Interviewer: The target is the NTF2 fold immunity protein of a Hymenobacter polymorphic toxin system, possibly just one domain of it: MRTKPGLQAVLLPDQATAVTVVEPLLFRIYGKDNIVRQRPYEAYLIDGFWYVSGTLPNGCDGGVFEIILNAKDSQVLQVTHGK

The starting binder is a nanobody, numbered sequentially rather than by an antibody scheme: EVQLQESGGGLVQAGGSLRLSCAASGSISDFSRMGWYRQAPGKQREVVAVILGDGLTGYVDSVKGRFTISRDNAKNTVYLQMNSLKPEDTAVYYCNVRQKDYGGRQEWGKGTLVTVSS

Predicted structure:
């Protein structure tokens, strides 16, 4: 099996890239205003996967998202949002 | 609301071991993710290890092979076994959990200090 030309490096090499990539997806799924109010996001690289989650200020109700992406190819492993 | 209390920190020589504990006020079966984070003076908080609700674990590269995260559901406690400690592991270590239901809300402990001397 051959890899295609041009895909030889980690696609999401840093936190800034990971958080930028997830917003368009989350906006479409959960709504832009809902996602933006969960800023600043937390993002952690663990065993080759980015764990990106929203945050809530003290006293806020509601849920936050979590999205887990493979850093190498951007494959989404899991997308959740508390309800 | 869940309260988290870390313990087990202290001063240890390089090459030594410590075991951190994080006791939760509620059932840890209610968490989708539990983890340990650390913050050294003047640096940003970084993840160390996570354990998911289904038992899958993950570690940052700098601690793989040296640290082990585990849990004891009967005691509602999450552990971090830290072996082969290095001075660069010196930090305040925080427990963090994410709930399964409503909000995926995260809760943080107050932290426990680990100092590794050369």
């Amino acid at each position: 099996m051959r890899t295609k030309p041009g895909l030889q490096a980690v696609l999401l090499p840093d936190q800034a890239t990971a958080v930028t990539v997830v917003e368009p997806l989350l906006f479409r799924i959960y709504g832009k205003d809902n996602i933006v109010r969960q800023r600043p996001y937390e993002a952690y690289l663990i065993d080759g996967f980015w764990y990106v989650s929203g945050t809530l200020p003290n006293g806020c109700d509601g849920g936050v998202f979590e999205i887990i992406l493979n850093a190498k190819d951007s494959q989404v492993l899991q997308v959740t949002h508390g309800k | 609301e869940v309260q988290l209390q870390e313990s087990g920190g202290g001063l240890v020589q390089a090459g030594g071991s410590l075991r951190l504990s994080c006791a939760a006020s509620g059932s840890i079966s209610d968490f989708s993710r539990m983890g340990w984070y650390r913050q050294a003076p003047g640096k940003q908080r970084e993840v160390v290890a996570v354990i998911l609700g289904d038992g899958l674990t993950g570690y940052v590269d700098s601690v793989k092979g040296r640290f082990t995260i585990s849990r004891d559901n009967a005691k509602n406690t999450v552990y971090l076994q830290m072996n082969s400690l290095k001075p660069e592991d010196t930090a305040v270590y925080y427990c963090n959990v994410r709930q399964k239901d409503y909000g995926g809300r995260q809760e943080w402990g107050k932290g426990t200090l680990v100092t590794v001397s050369s």

Where do they meet?

Designer: Mostly on the target's strands, which expose hydrophobic side chains such as Tyr44, Ile46 and Tyr51 alongside the acidic Glu42 and Glu66. The nanobody's framework and all three CDR loops take part, with CDR3 reaching the target loop that runs through Cys60 and Val64. Every structure and binding outcome here is computed, not measured.

Interviewer: The starting design is our running best. In its CDR2, Thr57 grazes target Asp47, and Gly58 grazes target Ile46 and Asp47. In CDR3, Gly103 makes a backbone hydrogen bond with target Val64. T57K, G58R and G103T together: good idea or bad idea?

Designer: Bad idea; predicted binding drops. The mutant has no reliable pose, and the blame can't be divided among the three substitutions.

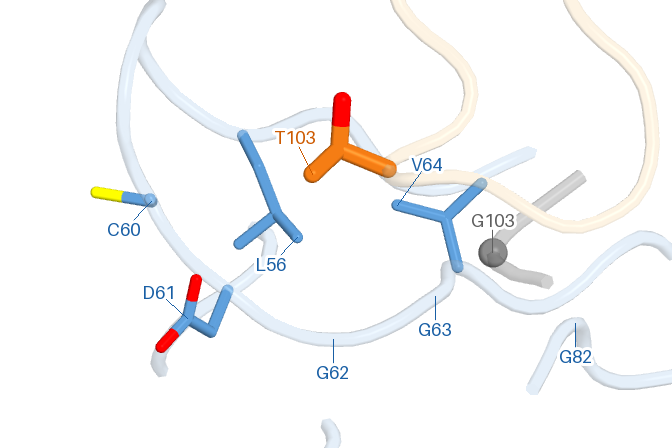
G103T near target Gly62, Gly63 and Val64, with the old side chain gray, the new one orange and target residues blue. Throughout, dashed lines are the polar contacts of just the one model drawn; some don't hold up in repeat predictions, and the text doesn't count them.

Interviewer: Arg33 in CDR1 rests against target Tyr51 and forms a salt bridge with Glu66. How does R33N stack up against the running best?

Designer: Behind it in predicted binding, with an uncertain placement. Asparagine is shorter and neutral, so losing the salt bridge probably matters in this setting.

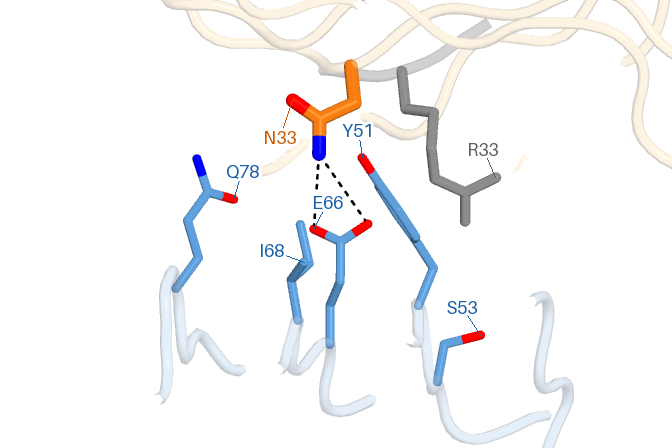
R33N with target Tyr51, Ser53 and Glu66.

Interviewer: Back to the binder's Gly58, which only brushes target Ile46 and Asp47. What verdict would you give G58Y?

Designer: Unfavourable; modelled binding goes down. No dependable pose emerges to show where the ring or its hydroxyl would sit.

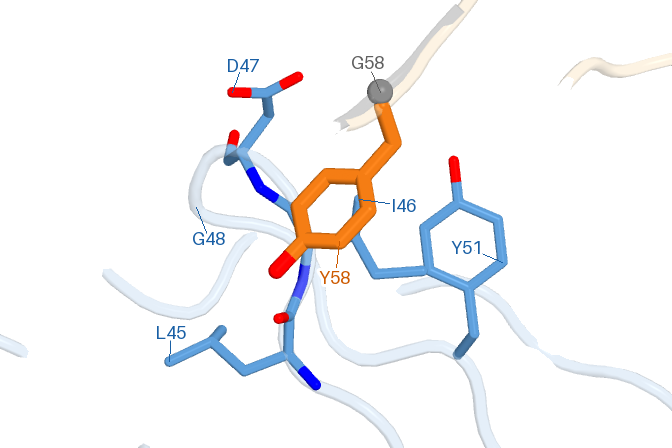
G58Y laid onto the earlier pose, near target Ile46, Asp47 and Tyr51.

Interviewer: The binder's Asp54 and Leu56 in CDR2 and Gln99 in CDR3 make no lasting contact. Is the mutant with D54G, L56I and Q99S worse at binding?

Designer: No, they're predicted to be comparable, so the running best stays. The new Ile56 reaches target Leu77, without evident benefit, while the other two still make no lasting contact.

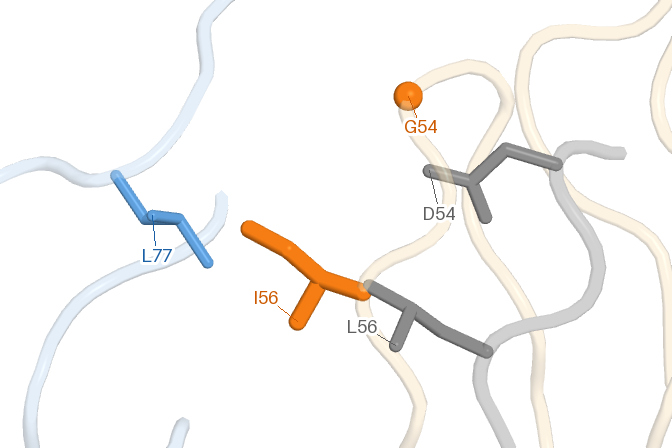
L56I and D54G with target Leu77.

Interviewer: I would like to know how G58F compares in affinity, again replacing the glycine that skims target Ile46 and Asp47.

Designer: It far outperforms the running best in the prediction, and replaces it. Phe58 lies against target Ile46, Asp47, Phe49, Tyr51 and Leu77, although the binder's Val50 loses Ile46. The ring probably buries a largely hydrophobic patch that glycine leaves uncovered. Tyrosine differs only by a hydroxyl, which may be hard to accommodate there.

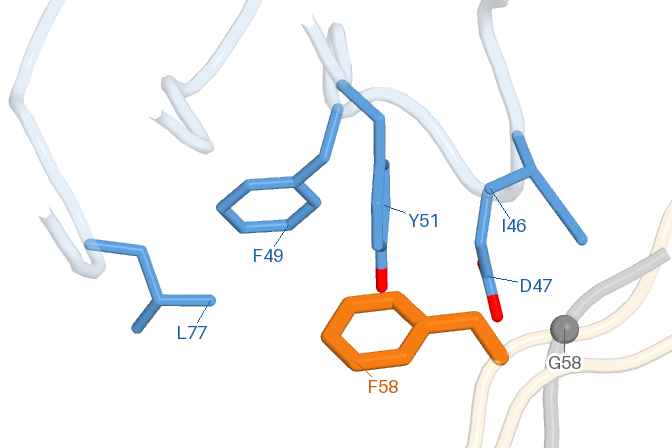
G58F with target Ile46, Asp47, Phe49, Tyr51 and Leu77.

Interviewer: In CDR2, Val50 now touches target Tyr51 and Thr57 grazes Asp47, while the binder's Gly103 keeps its backbone bond to target Val64. V50P, T57V and G103E: good idea or bad?

Designer: Bad idea; predicted binding drops sharply, with no trustworthy pose. Proline could disturb the strand leading into CDR2, but any of the three may contribute.

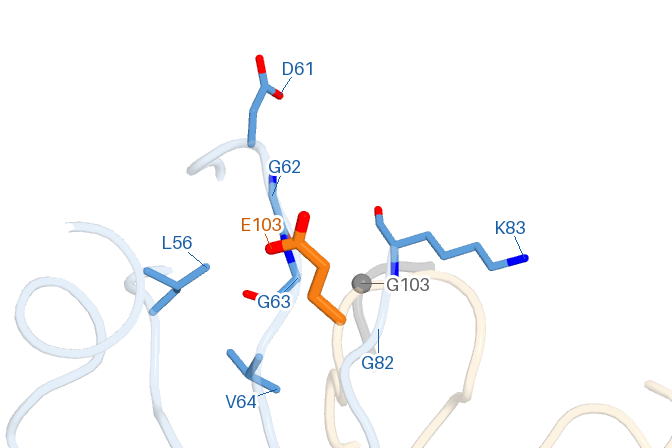
G103E laid onto the earlier pose, near target Gly62, Gly63 and Val64.

Interviewer: Arg98 in CDR3 leans on target Glu66 and hydrogen-bonds to Thr80 and the Val64 backbone. How does R98G stack up?

Designer: Far behind in modelled binding, and the placement becomes unreliable. Glycine gives up a long side chain with several hydrogen-bond donors, and may loosen CDR3 too.

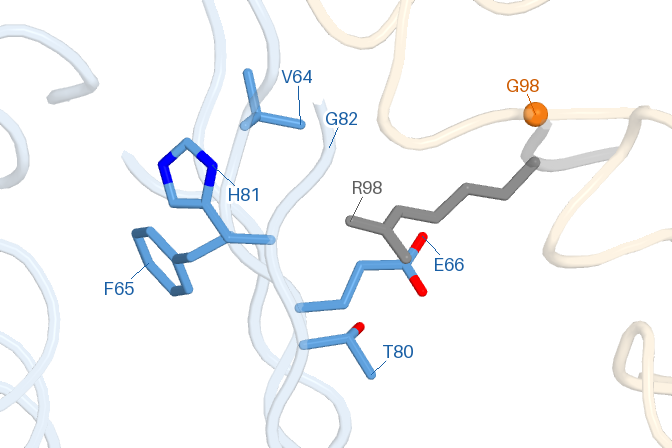
R98G with target Val64, Glu66 and Thr80.

Interviewer: The binder's Arg33 contacts target Tyr51 and Glu66, pairing with the latter's charge. Your verdict on R33F?

Designer: Strongly unfavourable; predicted binding goes down and no convincing pose remains. A phenyl ring offers a carboxylate neither a positive charge nor a hydrogen-bond donor, which may explain it.

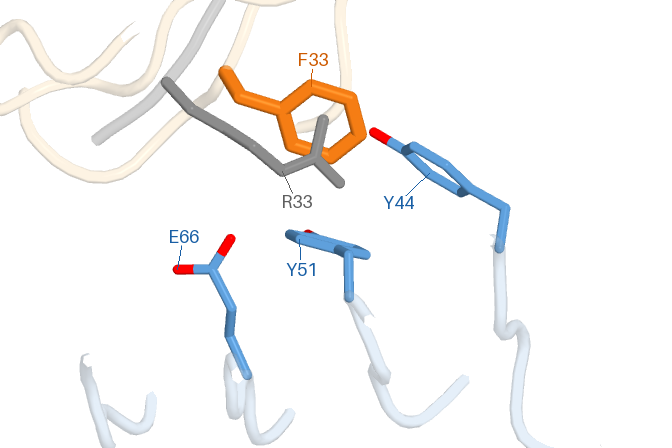
R33F with target Tyr44, Tyr51 and Glu66.

Interviewer: Leu52 in CDR2 sits against target Ile68. Is L52F worse at binding?

Designer: Yes, much worse by prediction, with no settled pose. Both side chains are hydrophobic, so I suspect the larger, rigid ring fits poorly.

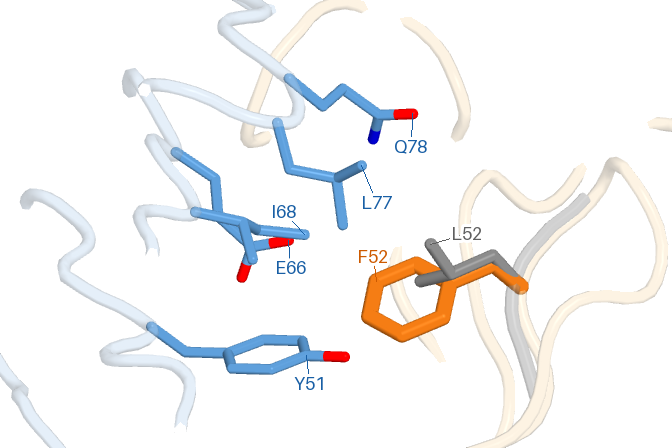
L52F laid onto the earlier pose, near target Tyr51, Ile68 and Leu77.

Interviewer: Gly104 in CDR3 only brushes target Val64 and Gly82. How does G104R compare in affinity?

Designer: It falls far short of the running best in the model. Arg104 finds no consistent partner, the binder's Phe58 loses target Tyr51, and its Arg105 loses a bond to the target's Cys60 backbone. The long, charged side chain seems to unsettle the wider interface.

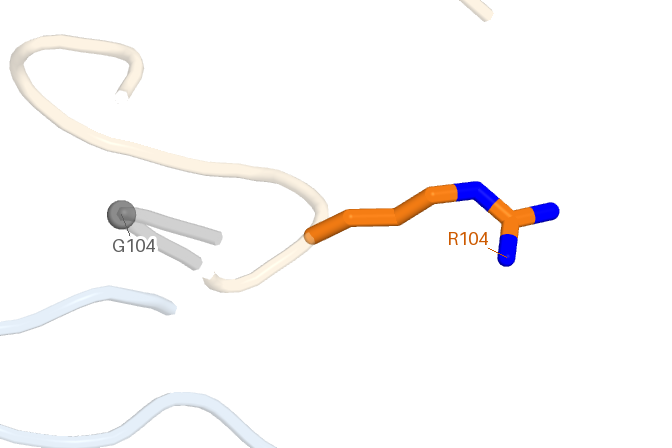
G104R, with the old binder laid onto the new pose and no target residue close enough to draw.

Interviewer: Next door, Arg105 lies against target Leu56 and hydrogen-bonds to the Cys60 backbone. R105A: good idea or bad?

Designer: Bad idea; expected binding drops steeply. Ala105 keeps no regular contact. Arginine probably suits this loop because it can reach the backbone carbonyls and donate hydrogen bonds to them.

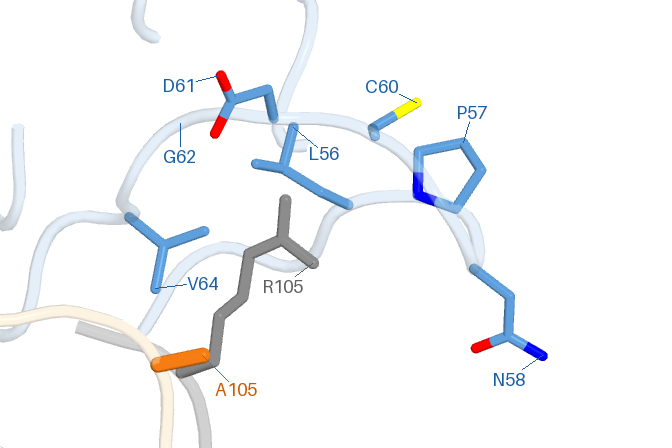
R105A with target Leu56, Pro57, Cys60 and Gly62.

Interviewer: Take the binder's Gly104 again, with its faint contact to target Val64 and Gly82. How does G104L stack up?

Designer: Far ahead in predicted binding, so it becomes the running best. Leu104 nestles against target Glu66, Thr80 and His81. The binder's Arg33 and Arg98 pack less against target Glu66, but gain a hydrogen bond to Tyr44 and a salt bridge to Glu42, respectively. Its Lys100 also pairs backbones with target Lys83. Leucine likely fills spare room without bringing in a charge, as arginine does.

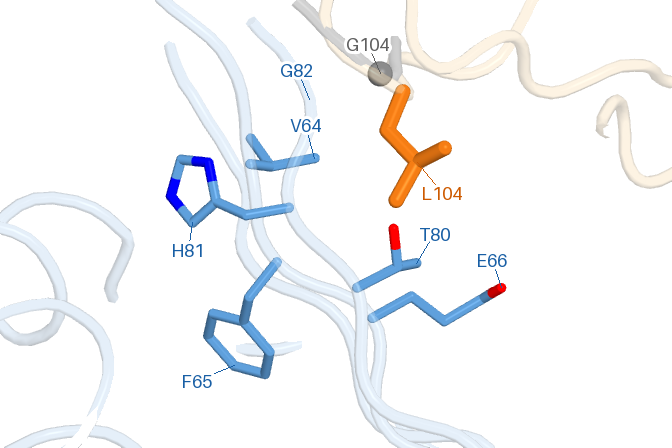
G104L with target Glu66, Thr80 and His81.

Interviewer: The binder's Arg33 now bonds to target Tyr44 as well as bridging to Glu66. What verdict does R33N get here?

Designer: Strongly unfavourable; computed binding goes down and the pose is unclear. On its own, asparagine again seems unable to make up for arginine's reach and charge.

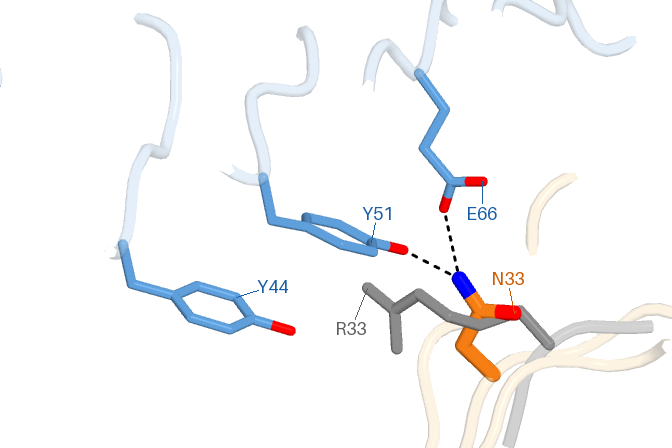
R33N with target Tyr44, Tyr51 and Glu66.

Interviewer: The binder's Arg33 holds target Tyr44 and Glu66, its Val50 touches target Tyr51, and its Phe58 covers the patch around target Ile46 and Phe49. Is combining R33N, V50I and F58L worse for binding?

Designer: No, it's predicted to be better, and all three carry forward. Asn33 hydrogen-bonds to target Tyr51 and Glu66, Ile50 grazes target Tyr44 and Ile46, and Leu58 keeps target Ile46, Asp47 and Phe49.

Elsewhere, the binder's Ser32 gains a hydrogen bond to target Glu66, Tyr59 pairs backbones with target Asp47, and Val60 meets target Ile46. Its Arg98 and Leu104 let go of target Glu66, and Gln106 of target Glu42. Since R33N alone lowers predicted binding, one or both companions presumably reseat the binder so that short polar groups can serve Glu66.

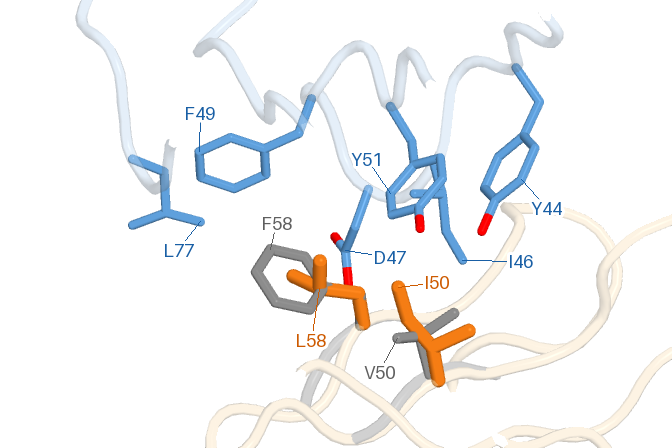
F58L and V50I with target Tyr44, Ile46, Asp47 and Phe49.

Interviewer: In CDR3, Asp101 grazes target Lys83, Gly103 bonds to the target's Val64 backbone, and Leu104 covers target Thr80, His81 and Gly82. How do D101T, G103E and L104Y together compare in affinity?

Designer: They fall far short of the running best in the prediction. Thr101 loses its contact, but Glu103 keeps the backbone bond and adds target Gly62 and Gly63, and Tyr104 touches the same residues as leucine. Farther off, the binder's Ser32 and Tyr37 lose hydrogen bonds to target Glu66 and Tyr44 as other contacts form. None of this clearly explains so large a fall.

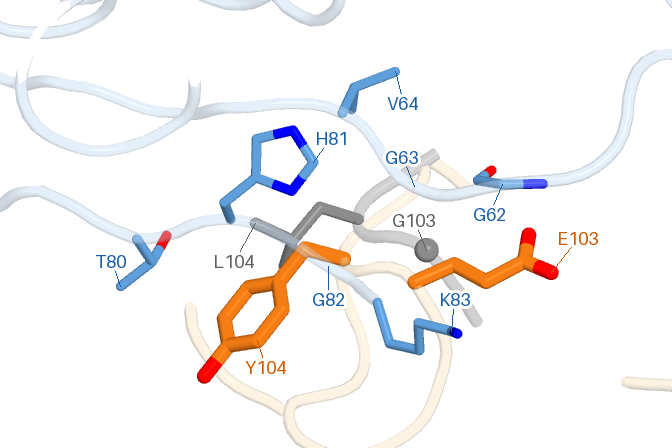
L104Y and G103E with target Gly62, Val64, Thr80 and His81.

Interviewer: The binder's Ser32 bonds to target Glu66, its Leu52 meets target Ile68, and its Tyr59 makes backbone hydrogen bonds with target Asp47. S32R, L52T and Y59H: good idea or bad?

Designer: Bad idea; modelled binding drops. Arg32 merely brushes target Gln78, Thr52 skims target Ile68 and Gln78, and His59 keeps only part of the bonding to target Asp47. The binder's Arg98 leaves target Tyr51 and regains its bridge to Glu66. All three positions lose some contact, so the cost may be shared.

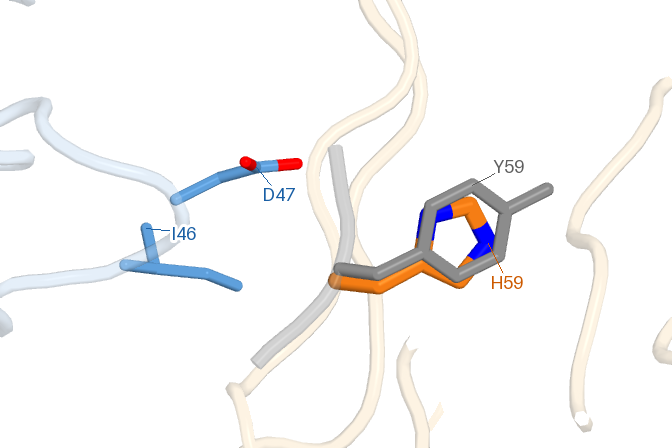
Y59H with target Ile46 and Asp47.

Interviewer: In the running best, Arg98 bridges to target Glu42, hydrogen-bonds to Tyr51 and Ser53, and lies against that tyrosine. How does R98L stack up?

Designer: Far behind in predicted binding. The nanobody adopts a different pose, with Leu98 against target Tyr30. Together with the glycine result, this suggests the position needs arginine's charge and hydrogen bonds, not just bulk.

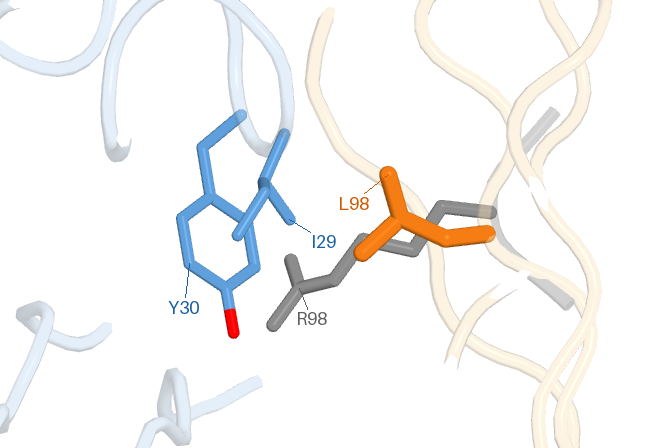
R98L with target Ile29 and Tyr30, the old binder laid onto the new pose.

Interviewer: Gly53 in CDR2 and Gln99 in CDR3 have no lasting contacts, while Leu104 covers target Thr80, His81 and Gly82. Your verdict on G53S, Q99P and L104G?

Designer: Strongly unfavourable; predicted binding goes down. Ser53 and Pro99 add no contact, and Gly104 only grazes target Val64 and Gly82. The binder's Lys100 loses target Lys83, and its Arg98 shifts from target Tyr51 toward Glu66. Removing leucine is a likely cause, given its earlier benefit, though proline could also distort the loop.

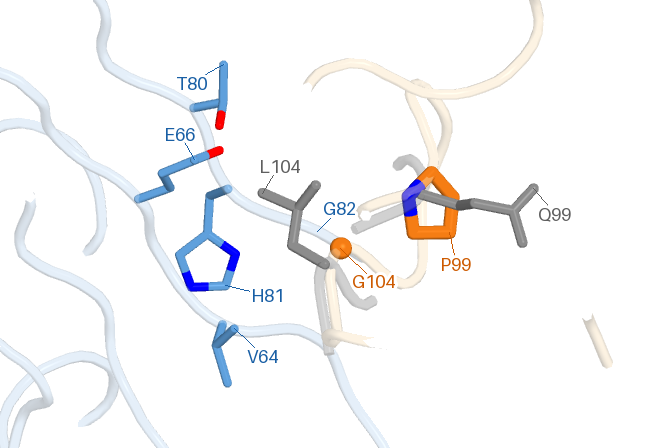
L104G and Q99P with target Val64, Thr80, His81 and Gly82.

Interviewer: Which design comes out best overall?

Designer: The one carrying R33N, V50I, G58L and G104L, with a confidently modelled interface and far better predicted binding than the start: EVQLQESGGGLVQAGGSLRLSCAASGSISDFSNMGWYRQAPGKQREVVAIILGDGLTLYVDSVKGRFTISRDNAKNTVYLQMNSLKPEDTAVYYCNVRQKDYGLRQEWGKGTLVTVSS

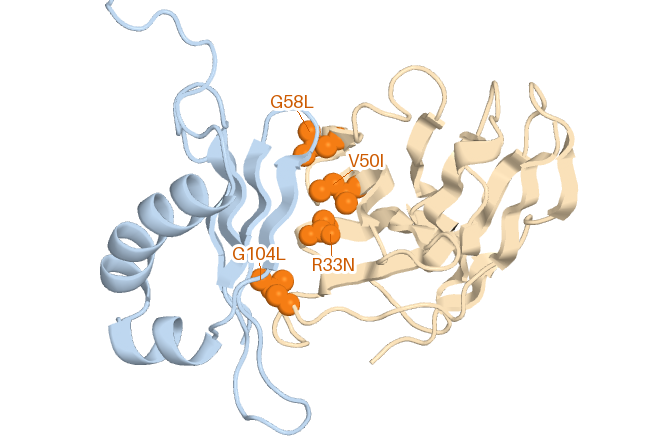
The final complex, with the target pale blue, the binder pale orange and side chains that differ from the start as orange spheres.

Interviewer: So what does this target want from a binder?

Designer: The predictions favor hydrophobic side chains at two binder positions: phenylalanine or leucine at 58, over target Ile46 and Phe49, and leucine at 104, against target Thr80 and His81. They favor keeping Leu52 beside target Ile68, Arg98 for target Glu42, Tyr51 and Ser53, and Arg105 for the backbone around target Cys60.

Target Glu66 appears to want hydrogen-bond donors, either from the binder's Arg33 or from Ser32 and Asn33, the latter arrangement favored only alongside Ile50 and Leu58. The best model also has backbone pairing from binder Tyr59, Lys100 and Gly103 to target Asp47, Lys83 and Val64, respectively, and framework contacts to target Tyr44, Ile46 and Asp47.

The predictions argue against tyrosine at binder position 58, arginine at 104, phenylalanine at 33 or 52, and giving up either CDR3 arginine. They also warn that a substitution's value can depend on its companions, and that an added contact need not improve predicted binding.